Scientist: The target is Activator of Hsp90 ATPase homologue 1/2-like C-terminal domain-containing protein, from bacteria: MDELKITTEFDVPPEQVYKAWLSSKLHSEMTGVACEISGKVGGKFRAGDGYIEGVTVELEPNRRIVQKWRSKDFPADAPDSTVEILLFPIDDDGCLFQLFHTGLPAGDGDDYLEGWEEHYLEPMREFFGEFEY

The starting binder is a nanobody, numbered sequentially: EVQLVESGGGLVQAGGFLRLSCELRGSVLRYGTWAWFRQAPGKEREFVAGMGGKPRYAEFVKGRFTISRDNAKSTVYLQMSSLKPEDTAIYFCARGEGWSLREDEDAFDYWGRGTQVTVSS

Backbone model:
């Protein structure tokens, strides 16, 4: 089993990040990929024509999201991995975002880390309106 | 409609260098990994280098070849140096869907036609 951790910041409050993660419309807009997300505990989600799928298993409003998560690259007999997202307010209008992805297939951690950066974090920074002169 | 077009092969003396390029043309698949494979006459096609997250290399080419990519051009490269006669082969570009790189041929959905690399003594 492999694992990874991401820590970053966004220029919007935790509520906006939480809402966007759990909304089919907003999640699709922020990632540029069509997604179907129930947004409830026990709710299923799919992204990338089923490349990513899973189920939301714990929610703490505006603070924590826990999801069982797998991709089509997982071996058929591999258990689902776990994604845990923690959100903390920082400054007046910001969010500290932490993502813990555990239970990944052995040796795959760097691939998934790059995938999260390229396909989630970079688009999310643009989506949440980071403004740079 | 996806096409992979390799270029940059040719004849080179031992100790020389080449840079292979592979451009993806057509409709873009959202998530993908890149790899180079090679096939010498009479041998099975073998993994050379790949890139999902960080670059990975077959044992026999570590330190001599470098894989890189330019996402803006939908292009992957293989910079080859310190070339040996045993590197003579047709080099194939491959693209797999997803985030995770696997080294088996079956993990790749799209293949180029290959480019010949010939290394003379």
């Amino acid at each position: 089993m492999d694992e990874l951790k991401i820590t970053t910041e966004f220029d919007v409050p935790p509520e906006q990040v939480y809402k966007a993660w759990l909304s089919s419309k907003l999640h699709s807009e922020m990632t540029g990929v069509a997604c179907e997300i129930s947004g409830k505990v026990g709710g299923k989600f799919r992204a990338g024509d089923g490349y990513i799928e899973g189920v939301t298993v714990e929610l703490e409003p505006n603070r924590r999201i826990v999801q069982k998560w797998r991709s089509k690259d997982f071996p058929a007999d591999a258990p689902d991995s776990t994604v845990e997202i923690l959100l903390f307010p920082i400054d007046d209008d910001g969010c500290l975002f932490q993502l813990f992805h555990t239970g990944l297939p052995a040796g795959d951690g760097d691939d998934y880390l790059e995938g999260w950066e390229e396909h989630y974090l970079e688009p999310m920074r643009e989506f949440f309106g980071e403004f740079e002169y | 409609e996806v096409q992979l077009v390799e270029s940059g092969g040719g004849l080179v003396q031992a100790g020389g260098f080449l840079r292979l390029s592979c451009e993806l043309r057509g409709s873009v698949l959202r998530y993908g990994t890149w790899a180079w494979f090679r096939q010498a006459p009479g041998k099975e096609r073998e993994f050379v280098a790949g890139m999902g997250g960080k670059p990975r290399y077959a044992e026999f080419v570590k330190g001599r070849f470098t894989i890189s990519r330019d996402n803006a051009k939908s292009t992957v490269y293989l910079q080859m140096s310190s070339l040996k006669p045993e590197d003579t082969a047709i080099y194939f570009c491959a693209r797999g869907e997803g985030w995770s790189l696997r080294e088996d041929e079956d993990a790749f959905d799209y293949w180029g036609r290959g480019t010949q690399v010939t290394v003379s003594s």

All structures and binding effects here are computed rather than measured.

Is the first trial, G98L+S100W in the binder's CDR3, enhancing, neutral or detrimental?

Colleague: Strongly detrimental, by prediction. Binder G98 grazes target Y51 and D73, while S100 rests against target D73 and Y112 and hydrogen-bonds to D108. The variant has no reliable pose, perhaps because these sites cannot take so much bulk.

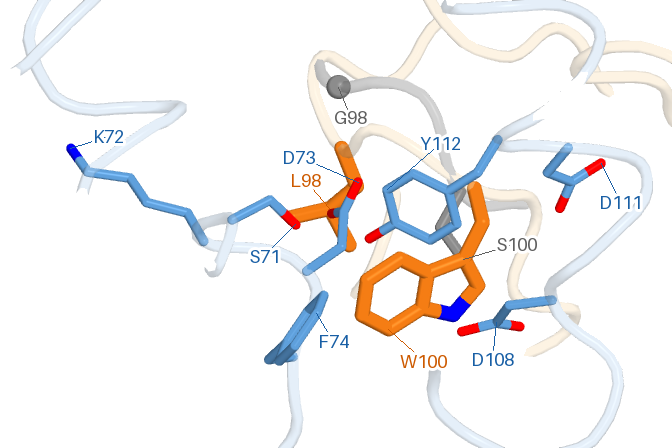
G98L+S100W is overlaid on the earlier pose near target D73, D108 and Y112, with old side chains gray, new ones orange and target residues blue. Only one of the repeated predictions is pictured each time, with dashes for its possible hydrogen bonds; the description keeps to bonds found in a majority of the models.

Scientist: What affinity change is expected for S100D+R102K?

Colleague: A decrease, with no dependable pose. Binder R102, also in CDR3, only brushes target D73, and lysine keeps its charge. Aspartate at 100 may be repelled by target D73 and D108.

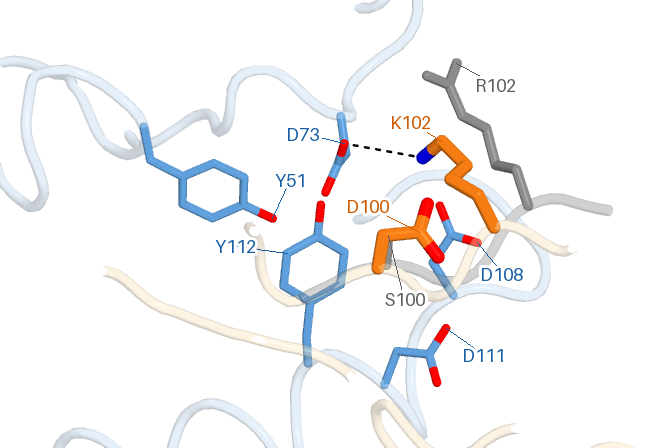
S100D+R102K is shown with target D73, D108 and D111.

Scientist: Rate R30N+Y31F in CDR1: helps, hurts or neutral?

Colleague: It is predicted to hurt. Binder N30 loses arginine's hydrogen bond to the target T31 backbone. F31 keeps tyrosine's contacts with target V33 and H119 and adds others, including Y51 and Y120. Hydrogen bonds to target D108 and D111 disappear elsewhere, which may outweigh that packing.

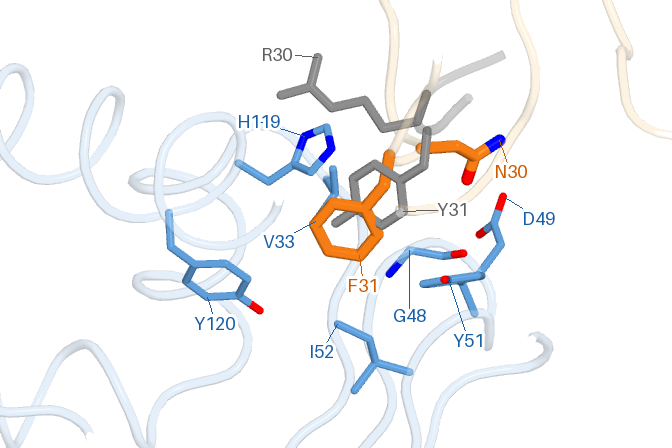
R30N+Y31F is shown with target V33, Y51 and H119.

Scientist: Imagine the baseline with only L101E+R102A. How does its affinity compare?

Colleague: Much lower in the model, with no settled pose. Binder L101 hydrogen-bonds through its backbone to target D111. Adding an acid while removing arginine probably makes CDR3 too negative for this acidic patch.

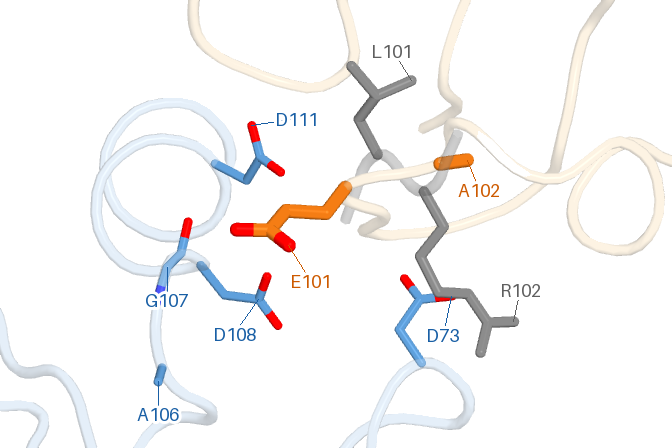
L101E+R102A is overlaid on the earlier pose near target D73, D108 and D111.

Scientist: What consequence does K54V+S100N have for binding?

Colleague: Predicted binding becomes stronger, and this becomes the baseline. In CDR2, K54 skims target D110 and D111, whereas valine packs against D110. Binder N100 keeps serine's contacts and adds a hydrogen bond to target Y112, plausibly because its neutral amide reaches farther. Elsewhere, binder R30 gains a bond to the target G32 backbone and binder Y31 meets target I52, though framework R69 loses its salt bridge to target E114. Neither substitution can be credited alone.

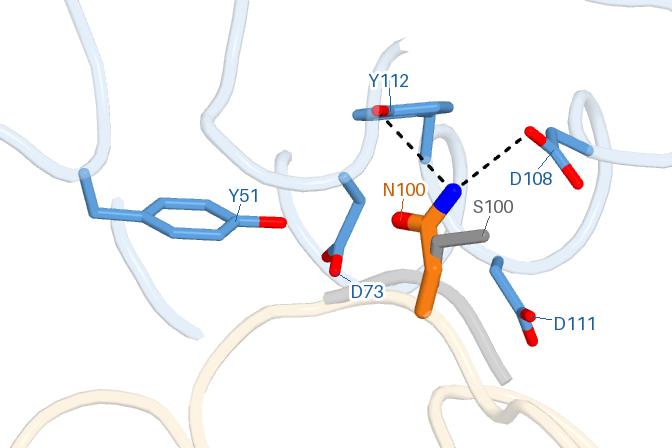
S100N is shown with target D73, D108 and Y112.

Scientist: Summarise the binding consequence of Y31Q+R56V.

Colleague: Greatly reduced predicted binding, with no trustworthy pose. The binder gives up the Y31 ring, which lies against target V33, Y51, I52 and H119, and the charge of CDR2's R56, which pairs with target D111. Either loss could matter.

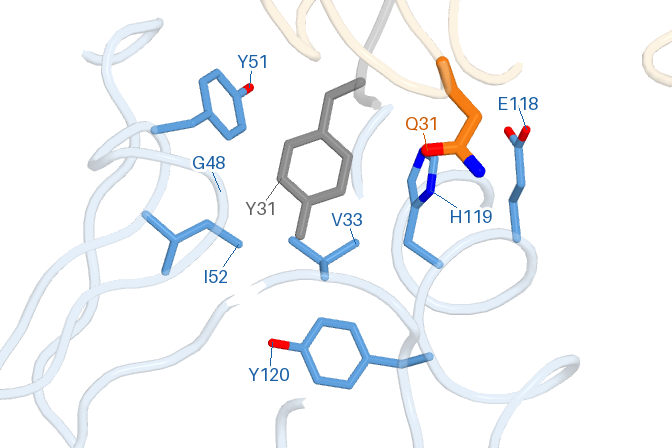
Y31Q is overlaid on the earlier pose near target V33, Y51, I52 and H119.

Scientist: How would you classify Y31A+R102H?

Colleague: As highly detrimental in the prediction, which cannot place the binder reliably. Alanine probably leaves the ring's space by target V33 and H119 empty, while histidine largely removes a positive charge from CDR3.

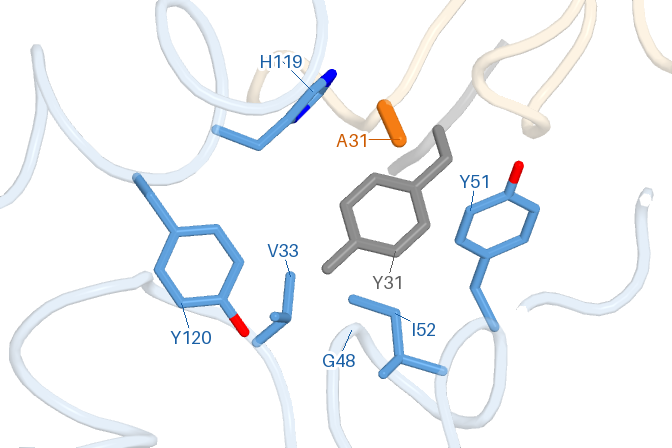
Y31A is shown with target V33, Y51 and H119.

Scientist: What change is expected from W99F+N100D?

Colleague: A large drop in affinity, without a convincing pose. Binder W99 nestles among target Y51, I52, W69, Y112, G115, W116, H119 and Y120. Phenylalanine may underfill this aromatic pocket, and aspartate again brings negative charge toward target D73 and D108. The effects cannot be separated.

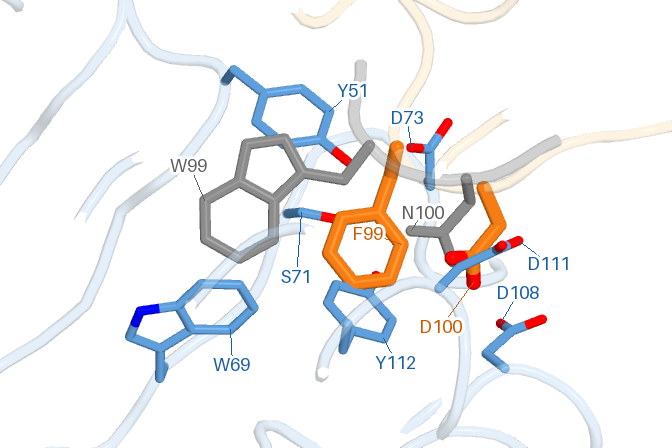
W99F+N100D is overlaid on the earlier pose near target Y51, W69, D73 and Y112.

Scientist: Does G53Y+L101F help, hurt or do neither?

Colleague: It helps predicted binding, and both substitutions join the baseline. Binder G53 and L101 each had a backbone hydrogen bond to target D111. Now Y53, in CDR2, lies along the target's helical E114, E117, E118 and E122 and hydrogen-bonds to E122, while F101 hardly reaches D111. Binder L29 gains packing with target Y51, and binder V54 and R56 engage target E114, although binder N71 loses a bond to target E118. The added tyrosine surface is a plausible cause, but this trial does not isolate it.

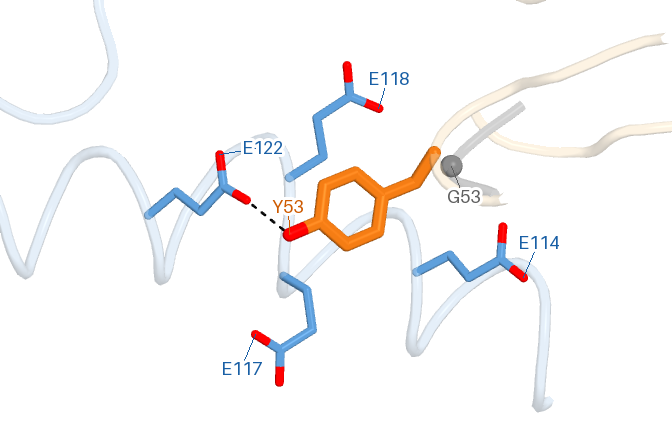
G53Y is shown with target E114, E117, E118 and E122, the old binder overlaid on the new pose.

Scientist: Suppose a variant differs from that baseline only by Y31F+Y53F. How does it compare?

Colleague: Its computed affinity is far lower. Both rings lose their hydroxyls. Binder F31 retains target G48, Y51 and H119 but loses V33. F53 retains only target E114, and the E122 hydrogen bond is gone. This suggests that at least one hydroxyl helps seat its ring.

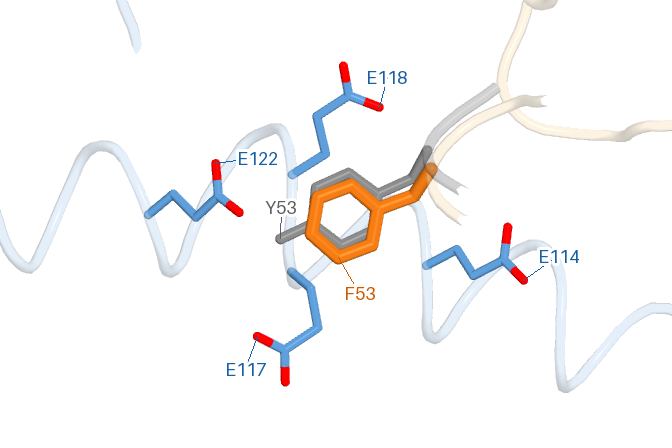
Y53F is shown with target E114, E117, E118 and E122.

Scientist: What does G52R+R56H in CDR2 do to binding?

Colleague: Modelled binding becomes much weaker, and no clear pose emerges. Binder G52 sits just within reach of target E118, where arginine may be too bulky despite its favorable charge. Histidine, shorter and mostly neutral, is unlikely to replace R56's salt bridges to target D111 and E114.

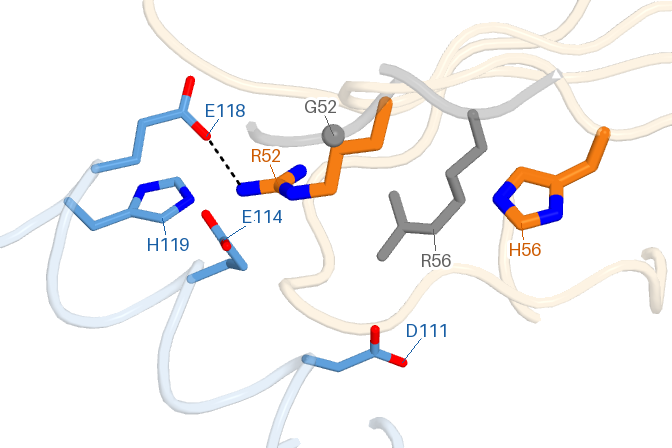
G52R+R56H is shown with target D111, E114 and E118.

Scientist: Sum up R56K+N100Q.

Colleague: Sharply reduced binding is predicted, with no secure pose. Lysine keeps the charge but lacks arginine's broad guanidinium group for bridging target D111 and E114. Glutamine keeps the amide but may overshoot the hydrogen bond to target D108. Geometry seems to matter even when chemistry is conserved.

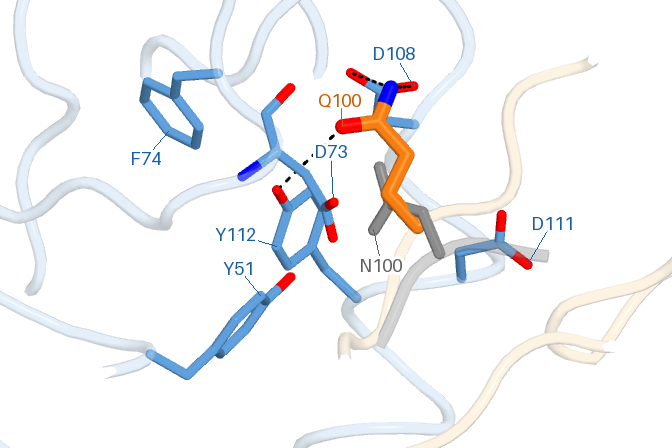
N100Q is shown with target D73, D108 and Y112.

Scientist: Is L29F+G98D enhancing, neutral or detrimental?

Colleague: Very detrimental in the model, and the pose changes. In CDR1, L29 leans on target Y51, but phenylalanine finds no lasting contact. Binder D98 lands near target D49, where like charges probably repel.

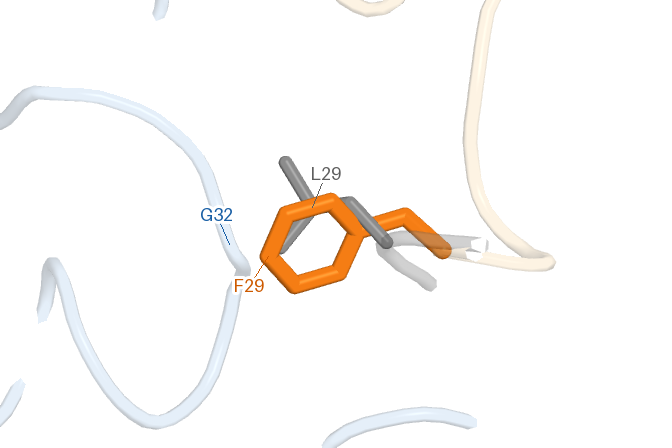
L29F is shown with target G32, the old binder overlaid on the new pose.

Scientist: What is the expected affinity change for Y31D+N100E?

Colleague: A decrease, again with a different pose. Binder D31 contacts target G32 and V33 and hydrogen-bonds to G32 and H119, but loses the ring's packing against G48 and Y51. Binder E100 trades target D73, D108, D111 and Y112 for a salt bridge with K72. The new contacts apparently do not compensate.

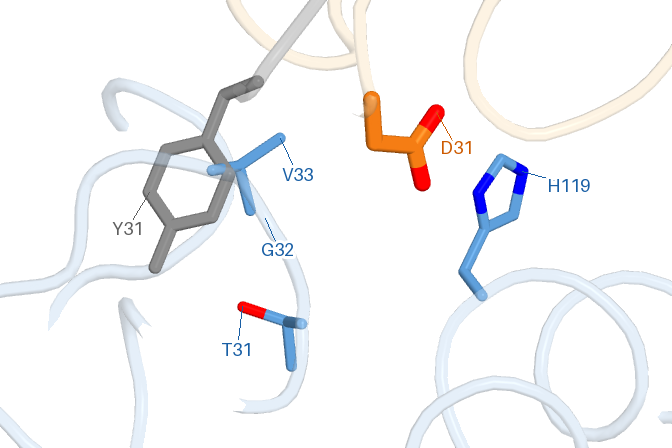
Y31D is shown with target G32, V33 and H119, the old binder overlaid on the new pose.

Scientist: How do you rate R30L+R102K?

Colleague: It hurts predicted binding badly. Binder R30 bonds to the target G32 backbone and touches V33, whereas leucine sits against target G48 and D49. K102 loses arginine's faint contact with target D108, and binder L29 leaves target Y51. A disturbed CDR1 may be responsible, though the substitutions are not tested separately.

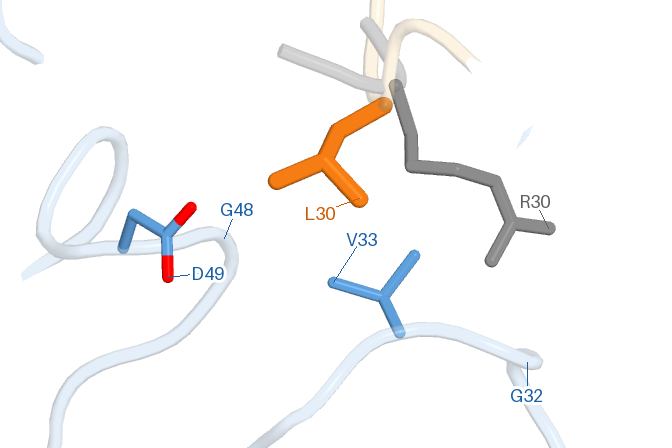
R30L is shown with target G32, V33, G48 and D49.

Scientist: Which design is best overall?

Colleague: The one carrying G53Y+K54V+S100N+L101F. It is predicted to bind far better than the start, with moderate confidence in its interface: EVQLVESGGGLVQAGGFLRLSCELRGSVLRYGTWAWFRQAPGKEREFVAGMGYVPRYAEFVKGRFTISRDNAKSTVYLQMSSLKPEDTAIYFCARGEGWNFREDEDAFDYWGRGTQVTVSS

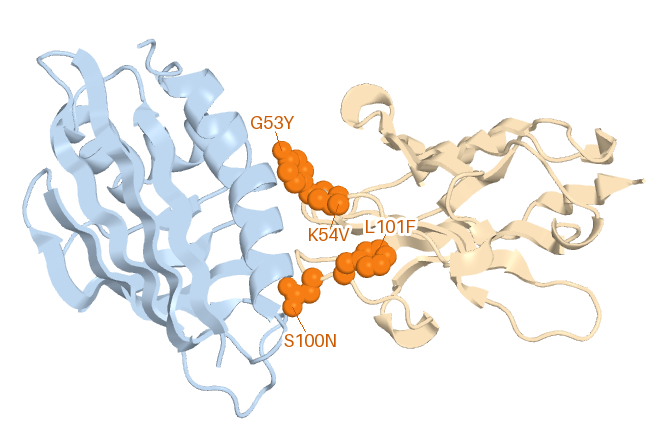
The final complex shows the target in pale blue and the binder in pale orange, with substituted side chains as orange spheres.

Scientist: What does this target want from a binder?

Colleague: The predictions favor tryptophan at binder position 99 for the aromatic pocket, and a compact, neutral asparagine at 100 beside target D73, D108 and Y112. Along the acidic helix, they favor binder Y53 with its hydroxyl, V54 for packing, and R56 and R69 for salt bridges, the latter now with target E118. In CDR1, they favor L29, R30 and Y31 against the target surface around V33 and Y51.

They disfavor acids at binder positions 98, 100 and 101, added bulk at 52, 98 and 100, and even conservative replacements of Y31, Y53, R56 or W99. Since every trial pairs substitutions, each single-position preference remains an inference.